# Fitting a helical minibinder to a bacterial OsmC family protein

The site on this bacterial OsmC family protein posed a mixed chemical problem. Its helices presented leucine, valine and phenylalanine side chains, flanked by acidic residues in one region and lysines in another. A binder had to cover the nonpolar surface while accommodating charges of both signs. Every structure and binding effect described here came from computation, not measurement.

Target sequence: MPNIKNGVNLDNIEALVGAIQNDPEVAKVQFKAQSEWKGGTQASVTVSELFSNGNNIRTEASKFNLIVDEPAVLGGKDEYPNPVEYLASALCGCLTAGIATNAALFGTELEKINVEVLVNFDIHGVLGLDRSKPSGPLDLHYKVTLKGKNGAKMEELIKSKETLDKKSPIKNTIELPLKVTTEVVIEE

Starting minibinder, 66 residues: MSEKLTHREKIALLNKRLQRLKASGKASDEDIEEVRRKFFKVLASYDEDDDDEFFNEVMELLRKFR

In silico complex, binder last:
Amino acid sequence: MPNIKNGVNLDNIEALVGAIQNDPEVAKVQFKAQSEWKGGTQASVTVSELFSNGNNIRTEASKFNLIVDEPAVLGGKDEYPNPVEYLASALCGCLTAGIATNAALFGTELEKINVEVLVNFDIHGVLGLDRSKPSGPLDLHYKVTLKGKNGAKMEELIKSKETLDKKSPIKNTIELPLKVTTEVVIEE
Amino acid sequence: MSEKLTHREKIALLNKRLQRLKASGKASDEDIEEVRRKFFKVLASYDEDDDDEFFNEVMELLRKFR
Repeated sequence: MPNIKNGVNLDNIEALVGAIQNDPEVAKVQFKAQSEWKGGTQASVTVSELFSNGNNIRTEASKFNLIVDEPAVLGGKDEYPNPVEYLASALCGCLTAGIATNAALFGTELEKINVEVLVNFDIHGVLGLDRSKPSGPLDLHYKVTLKGKNGAKMEELIKSKETLDKKSPIKNTIELPLKVTTEVVIEE
Repeated sequence: MSEKLTHREKIALLNKRLQRLKASGKASDEDIEEVRRKFFKVLASYDEDDDDEFFNEVMELLRKFR
């Protein structure tokens, strides 16, 4: 029987640790997203490849497609989430999955995980109306609500959240400088 | 010897010992599960203070099997 806690497969985590110990290159992972413009402010975004040690480990069944738009006030159709909403959603997902997983590894059972993310902007910046304002958000805040079960202690619940305050890849990405390189190709 | 193991070194050592224990036939399924639970606590620990305590617990438990 699989060792499942908080819905997380702990056998798979153990196996991954073993694989990395046998070949550290397995820990080198690359995520890929690719968009295709649909006209106006809409893009179709495919996330279909996940590489470990240079090998695509994603099956056809795990191929995903997202559509991104902009609000009407910004010239979009408001038919799909905007990029900021996807950023907030990514943080919600990262914290939720990370708390469920870390708690599971620690033996803490959870009944409820709720993450609310607020991203505050002053759009004078991105609109070019005030160059003293950043194009990105002014700040970001998140609130985590937890409910334990089967004897989970308050201290364990708090620790599960506080660990992710430090270890969340998406929080780390948002909060710390990241090197970004670019290139452009013009088709004839 | 004179230096404290890093979190990474603790994980590597514990993983090796757990796989050896599984392969040895010297431990029951319940004993293996207890070792796994404590190993997971080391894995889940943030590496400042708590992983030494959990690491020592796993090492003490492993000594019961040789």

In the starting model, the binder's second helix laid F40, K41, L43 and A44 across a patch that included target L10, V17, L105 and F106. Binder Q19, K22 and R36 converged on target E14, while binder Y46 and D50 met the target's lysines. Each variant was made from, and compared with, the working design, meaning the best design up to that point.

## K41I

The K41I variant was predicted to bind more weakly than the starting design. Binder K41, in helix 2, had rested against target F106, and with isoleucine the complex could not be modelled with confidence. Lysine's flexible methylene chain can lie along an aromatic ring while its charge stays in water, an arrangement that a β-branched residue may not reproduce. Lysine stayed.

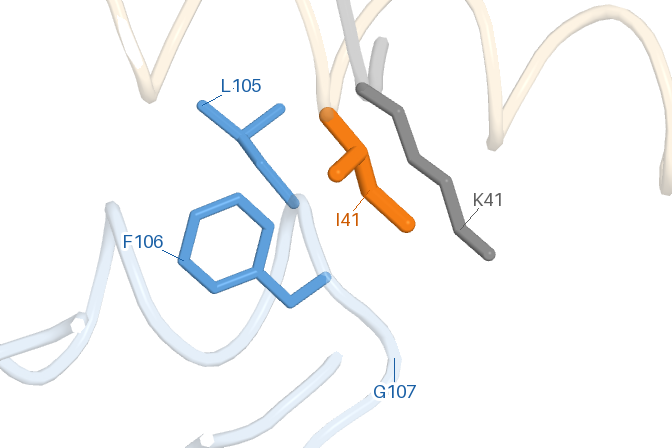
K41I is shown near target L105, F106 and G107, with the old side chain gray, the new one orange and target residues blue. In every panel, a dashed line is a polar contact in that particular model; some don't hold up in repeat predictions, and the text doesn't count them.

## K41M

K41M also weakened predicted binding. No reliable binding mode emerged to show whether methionine took over the contact with target F106. Because methionine is flexible and unbranched, branching alone could not explain both results, which suggested that lysine's charged tip mattered. The mutation was dropped.

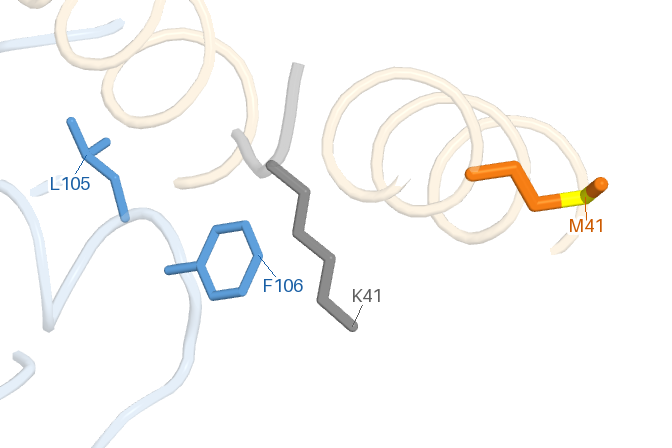
K41M is laid onto the earlier design's pose beside target L105 and F106.

## R37D

With R37D, the binder was predicted to bind more tightly. Arginine at this helix 2 position had only grazed target L105, and aspartate made similarly light contact with target N3, K5 and L105. Elsewhere, binder loop residue D47 gained a salt bridge to target K166. Reversing the charge may have suited the nearby target K5, although the benefit could also have been indirect. This variant became the working design.

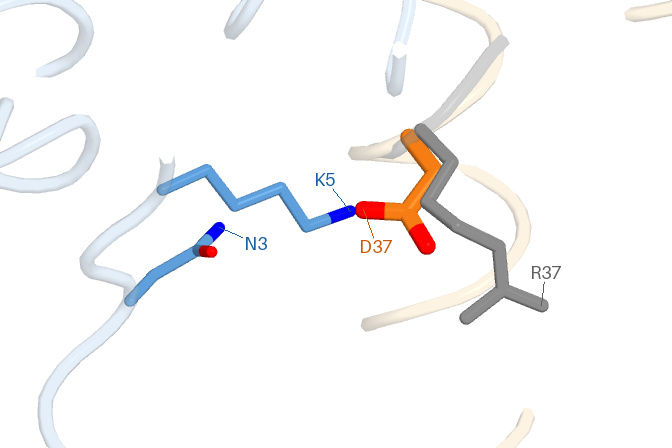
R37D is shown with target N3 and K5.

## E33D/F39M

The pair E33D/F39M was predicted to bind far more weakly. Both positions lay in helix 2, where E33 by then had no steady target contact and F39 merely brushed target V17. The variant's placement was uncertain, and those sparse contacts did not explain the loss. Neither mutation could be blamed individually, and both were discarded.

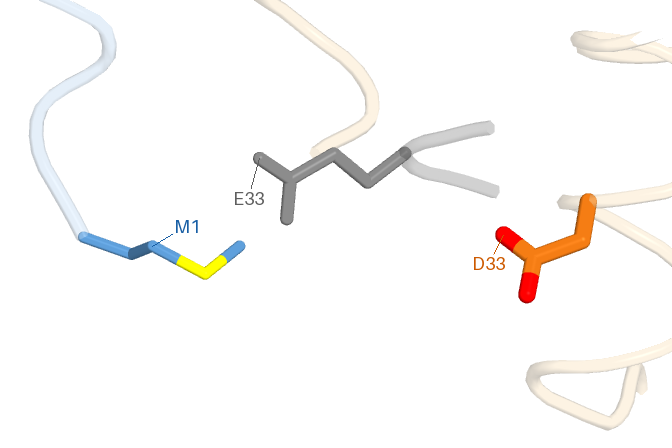
E33D is overlaid on the earlier design's pose, with target M1 drawn.

## M1S

M1S left predicted binding about the same. Neither methionine nor serine made steady contact with the target from the binder's N-terminal loop. A hydrogen bond from binder E33 to target N3, present in the starting model, reappeared without an evident benefit. The working design kept methionine.

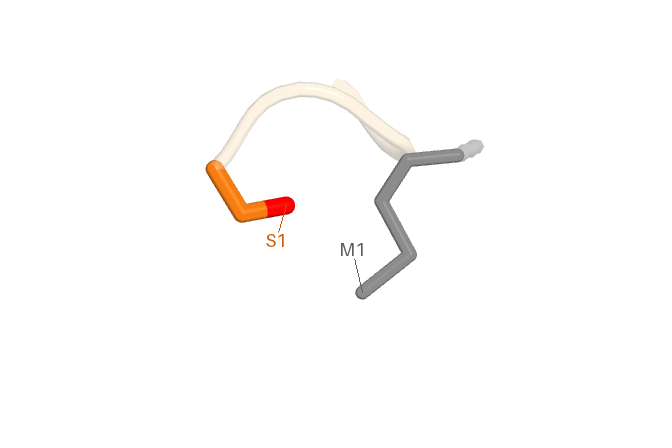
M1S is shown with the old binder laid onto the new pose and no target residue close enough to draw.

## L18G

Much weaker binding was predicted for L18G. Leucine, in helix 1, had made only glancing contact with target E14, yet the glycine variant had no dependable docked arrangement. Glycine removes a hydrophobic side chain and favors helices poorly, so the damage may have been to the binder's own fold. Leucine was retained.

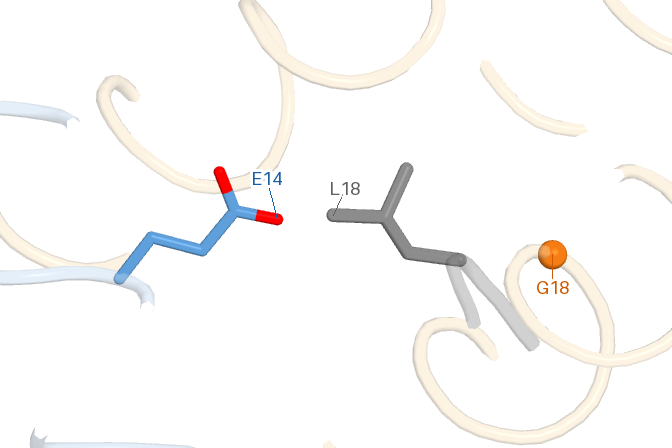
L18G is superimposed on the earlier design's pose near target E14.

## R36M

The R36M variant was predicted to bind far more weakly. From helix 2, R36 had formed salt bridges with target D11 and E14 and also packed against the latter. The methionine variant could not be positioned reliably. Placing a nonpolar side chain beside two carboxylates, where a positive partner had been, was plausibly unfavorable. The mutation was set aside.

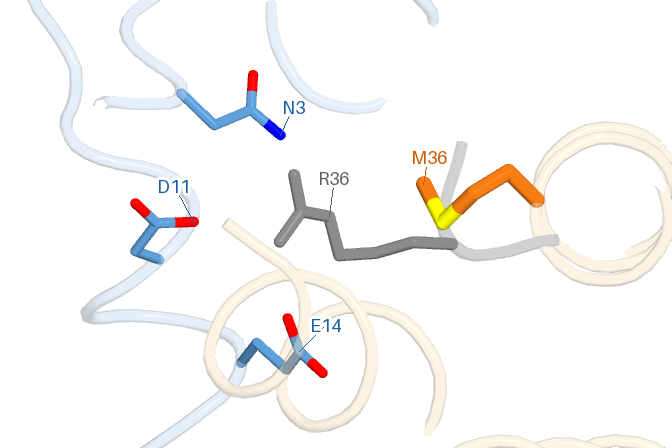
R36M is laid onto the earlier design's pose among target N3, D11 and E14.

## A44G

A44G was predicted to bind more tightly. Alanine, in helix 2, had packed against target L105 and F106 and made a backbone hydrogen bond to target N102. Glycine kept the hydrogen bond but lost the packing, and binder R36 stopped packing against target E14. These lost contacts did not explain the gain, though removing the methyl group may have eased a close approach between the helices. A44G joined R37D in the working design.

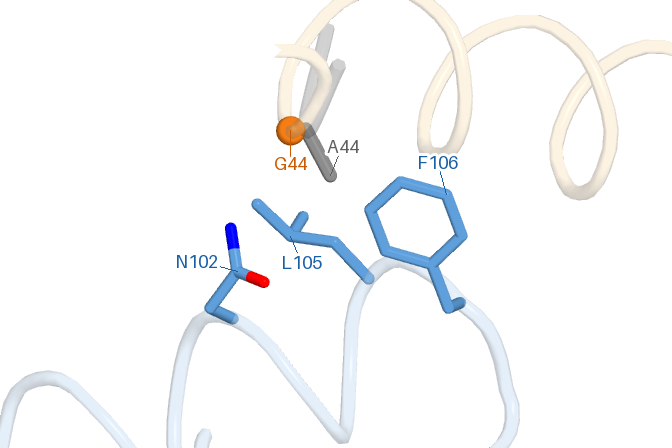
A44G is shown against target N102, L105 and F106.

## R36S

Predicted binding was essentially unchanged by R36S. The salt bridges to target D11 and E14 disappeared, and serine only skimmed target N3 and E14. Those bridges therefore seemed dispensable, and methionine's penalty may have reflected its nonpolar bulk, whereas a small hydroxyl side chain could leave the acids hydrated. The comparison was imperfect because A44G had arrived in between. Arginine remained.

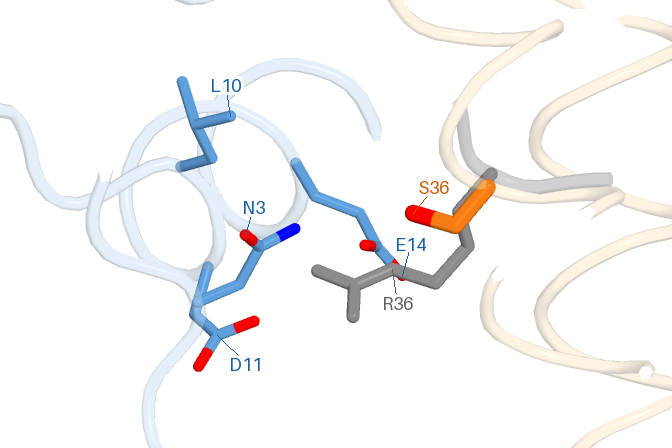
R36S is shown with target N3, L10, D11 and E14.

## L43Q

With L43Q, the design was expected to bind much more weakly. Binder L43, in helix 2, had packed against target V17, and the glutamine variant yielded no trustworthy complex. An amide pays a desolvation cost when buried against a nonpolar surface without hydrogen-bond partners, which offered a likely explanation. Leucine was kept.

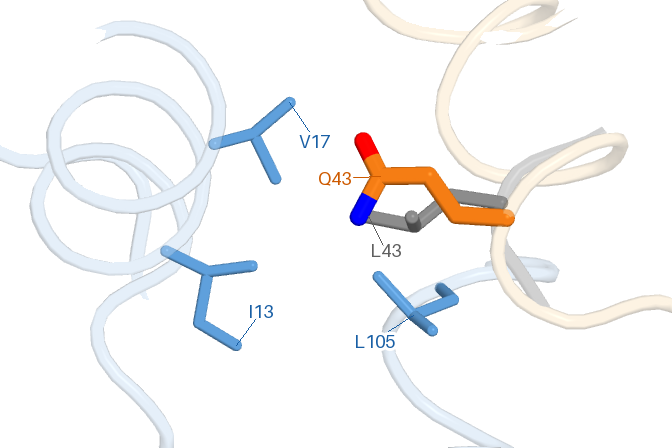
L43Q is shown beside target I13, V17 and L105.

## N15Y

Tighter binding was predicted for N15Y. Asparagine, in helix 1, had lightly touched target G18 and Q21, whereas tyrosine packed against target E14 and G18. A glycine leaves an exposed stretch of helix that a flat ring can cover, which may have helped here.

The changes spread further: binder F39 gained packing against target E14 and V17, binder R36 lost both salt bridges, and binder F54 lost its contact with target F106. N15Y was carried forward.

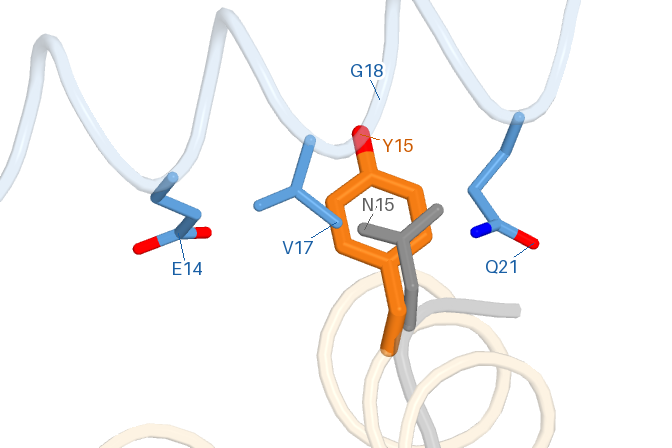
N15Y is shown with target E14, V17, G18 and Q21.

## K22F

The K22F variant was predicted to bind far more weakly. K22, in helix 1, had formed a salt bridge with target E14, and with phenylalanine the binding geometry was unresolved. An aromatic ring cannot replace that charge pairing, perhaps a particular liability while binder R36 was disengaged from the same glutamate. The working design kept lysine.

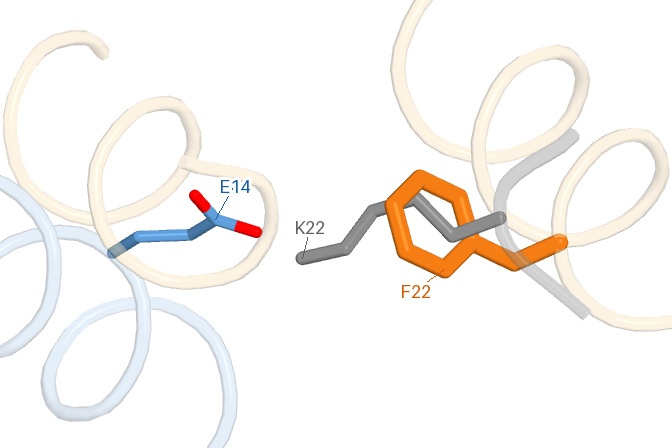
K22F is overlaid on the earlier design's pose next to target E14.

## G44M

G44M sharply weakened predicted binding. Glycine had contacted target N102 through a backbone hydrogen bond, and no convincing placement was found with methionine. Glycine had outperformed alanine, and now a much larger residue fared badly, consistent with limited room at this point on helix 2. Glycine stayed.

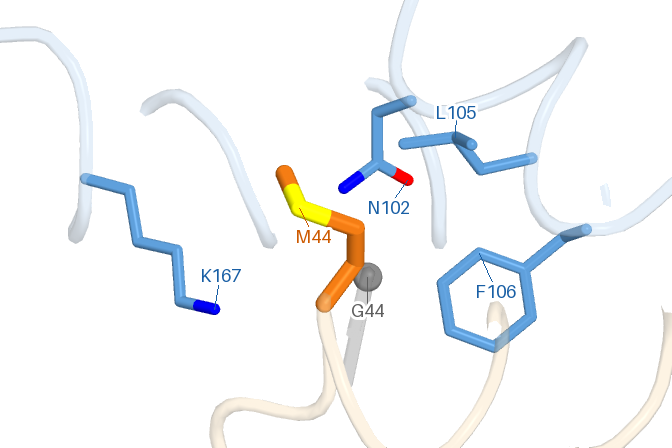
G44M is shown among target N102, L105, F106 and K167.

## K41L

With K41L, the binder was predicted to bind far more weakly. K41 had still rested against target F106, while the leucine complex was too uncertain to interpret. Three differently shaped hydrophobic replacements had now lost to lysine, suggesting a role for its charge or polarity even though no salt bridge was seen. K41L was not adopted.

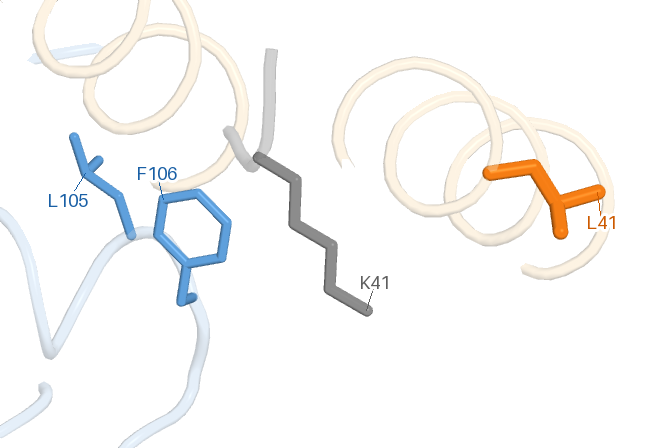
K41L is superimposed on the earlier design's pose by target L105 and F106.

## D51I/F54Y

The double mutation D51I/F54Y was predicted to bind more tightly. Both positions lay in helix 3. Position 51 had no steady target contact before or after, whereas Y54 packed against target F106, restoring a contact that F54 had lost. Binder R36 regained its salt bridges to target D11 and E14, binder Y15 exchanged packing on target E14 for target V17, and binder F39 lost its packing on both.

Aromatic packing was a plausible source of the gain, but removing a charge at position 51 could also have mattered, and neither mutation was tested alone. Both were kept.

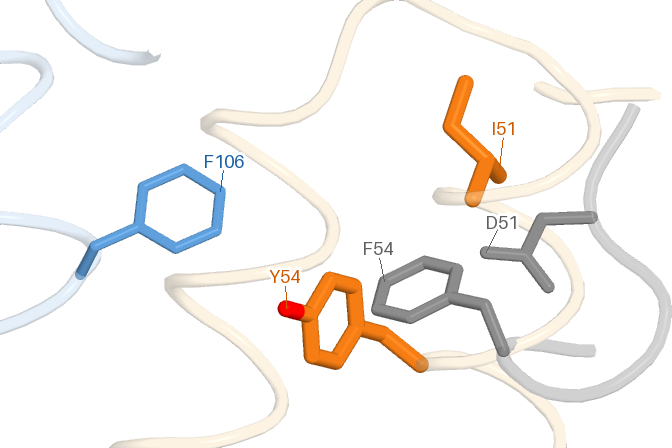
F54Y and D51I are shown with target F106.

## What the predictions favor at this site

The best design overall carried N15Y/R37D/A44G/D51I/F54Y. It was predicted to bind far more tightly than the starting design, with a confidently modelled interface.

Final sequence: MSEKLTHREKIALLYKRLQRLKASGKASDEDIEEVRDKFFKVLGSYDEDDIDEYFNEVMELLRKFR

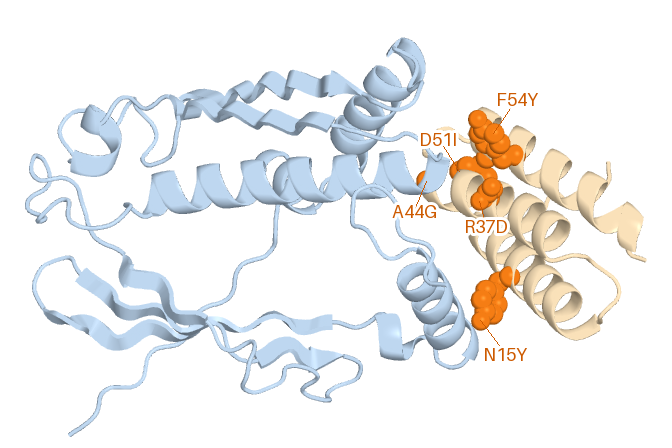
The whole final complex is shown with the target pale blue, the binder pale orange and side chains that differ from the start as orange spheres.

The predictions favored a nonpolar center on binder helix 2, with F40 against target L10, E14 and L105, and L43 against target V17. Beside these, they preferred lysine at binder position 41, along target F106, and glycine at 44, its backbone bonded to target N102. Tyrosine at binder position 15 covered target V17, G18 and Q21, while tyrosine at 54, favored together with isoleucine at 51, met target F106.

Around that center, the models favored complementary polar groups. Binder Q19 and K22 engaged target E14, and binder R36 bridged target D11 and E14, although serine had served about equally well when tried. Aspartate was preferred to arginine at binder position 37. Binder D47 and D50 paired with target K166 and K159, respectively, and binder Y46 lay against target K166 and K167. Binder Q19, F40, Y46, D47 and D50 were never mutated, so their roles rested on modelled contacts alone.

The changes to avoid in the binder, by these predictions, were hydrophobic replacements at 22, 36 and 41, a polar amide at 43, bulk at 44, glycine at 18 and the E33D/F39M combination.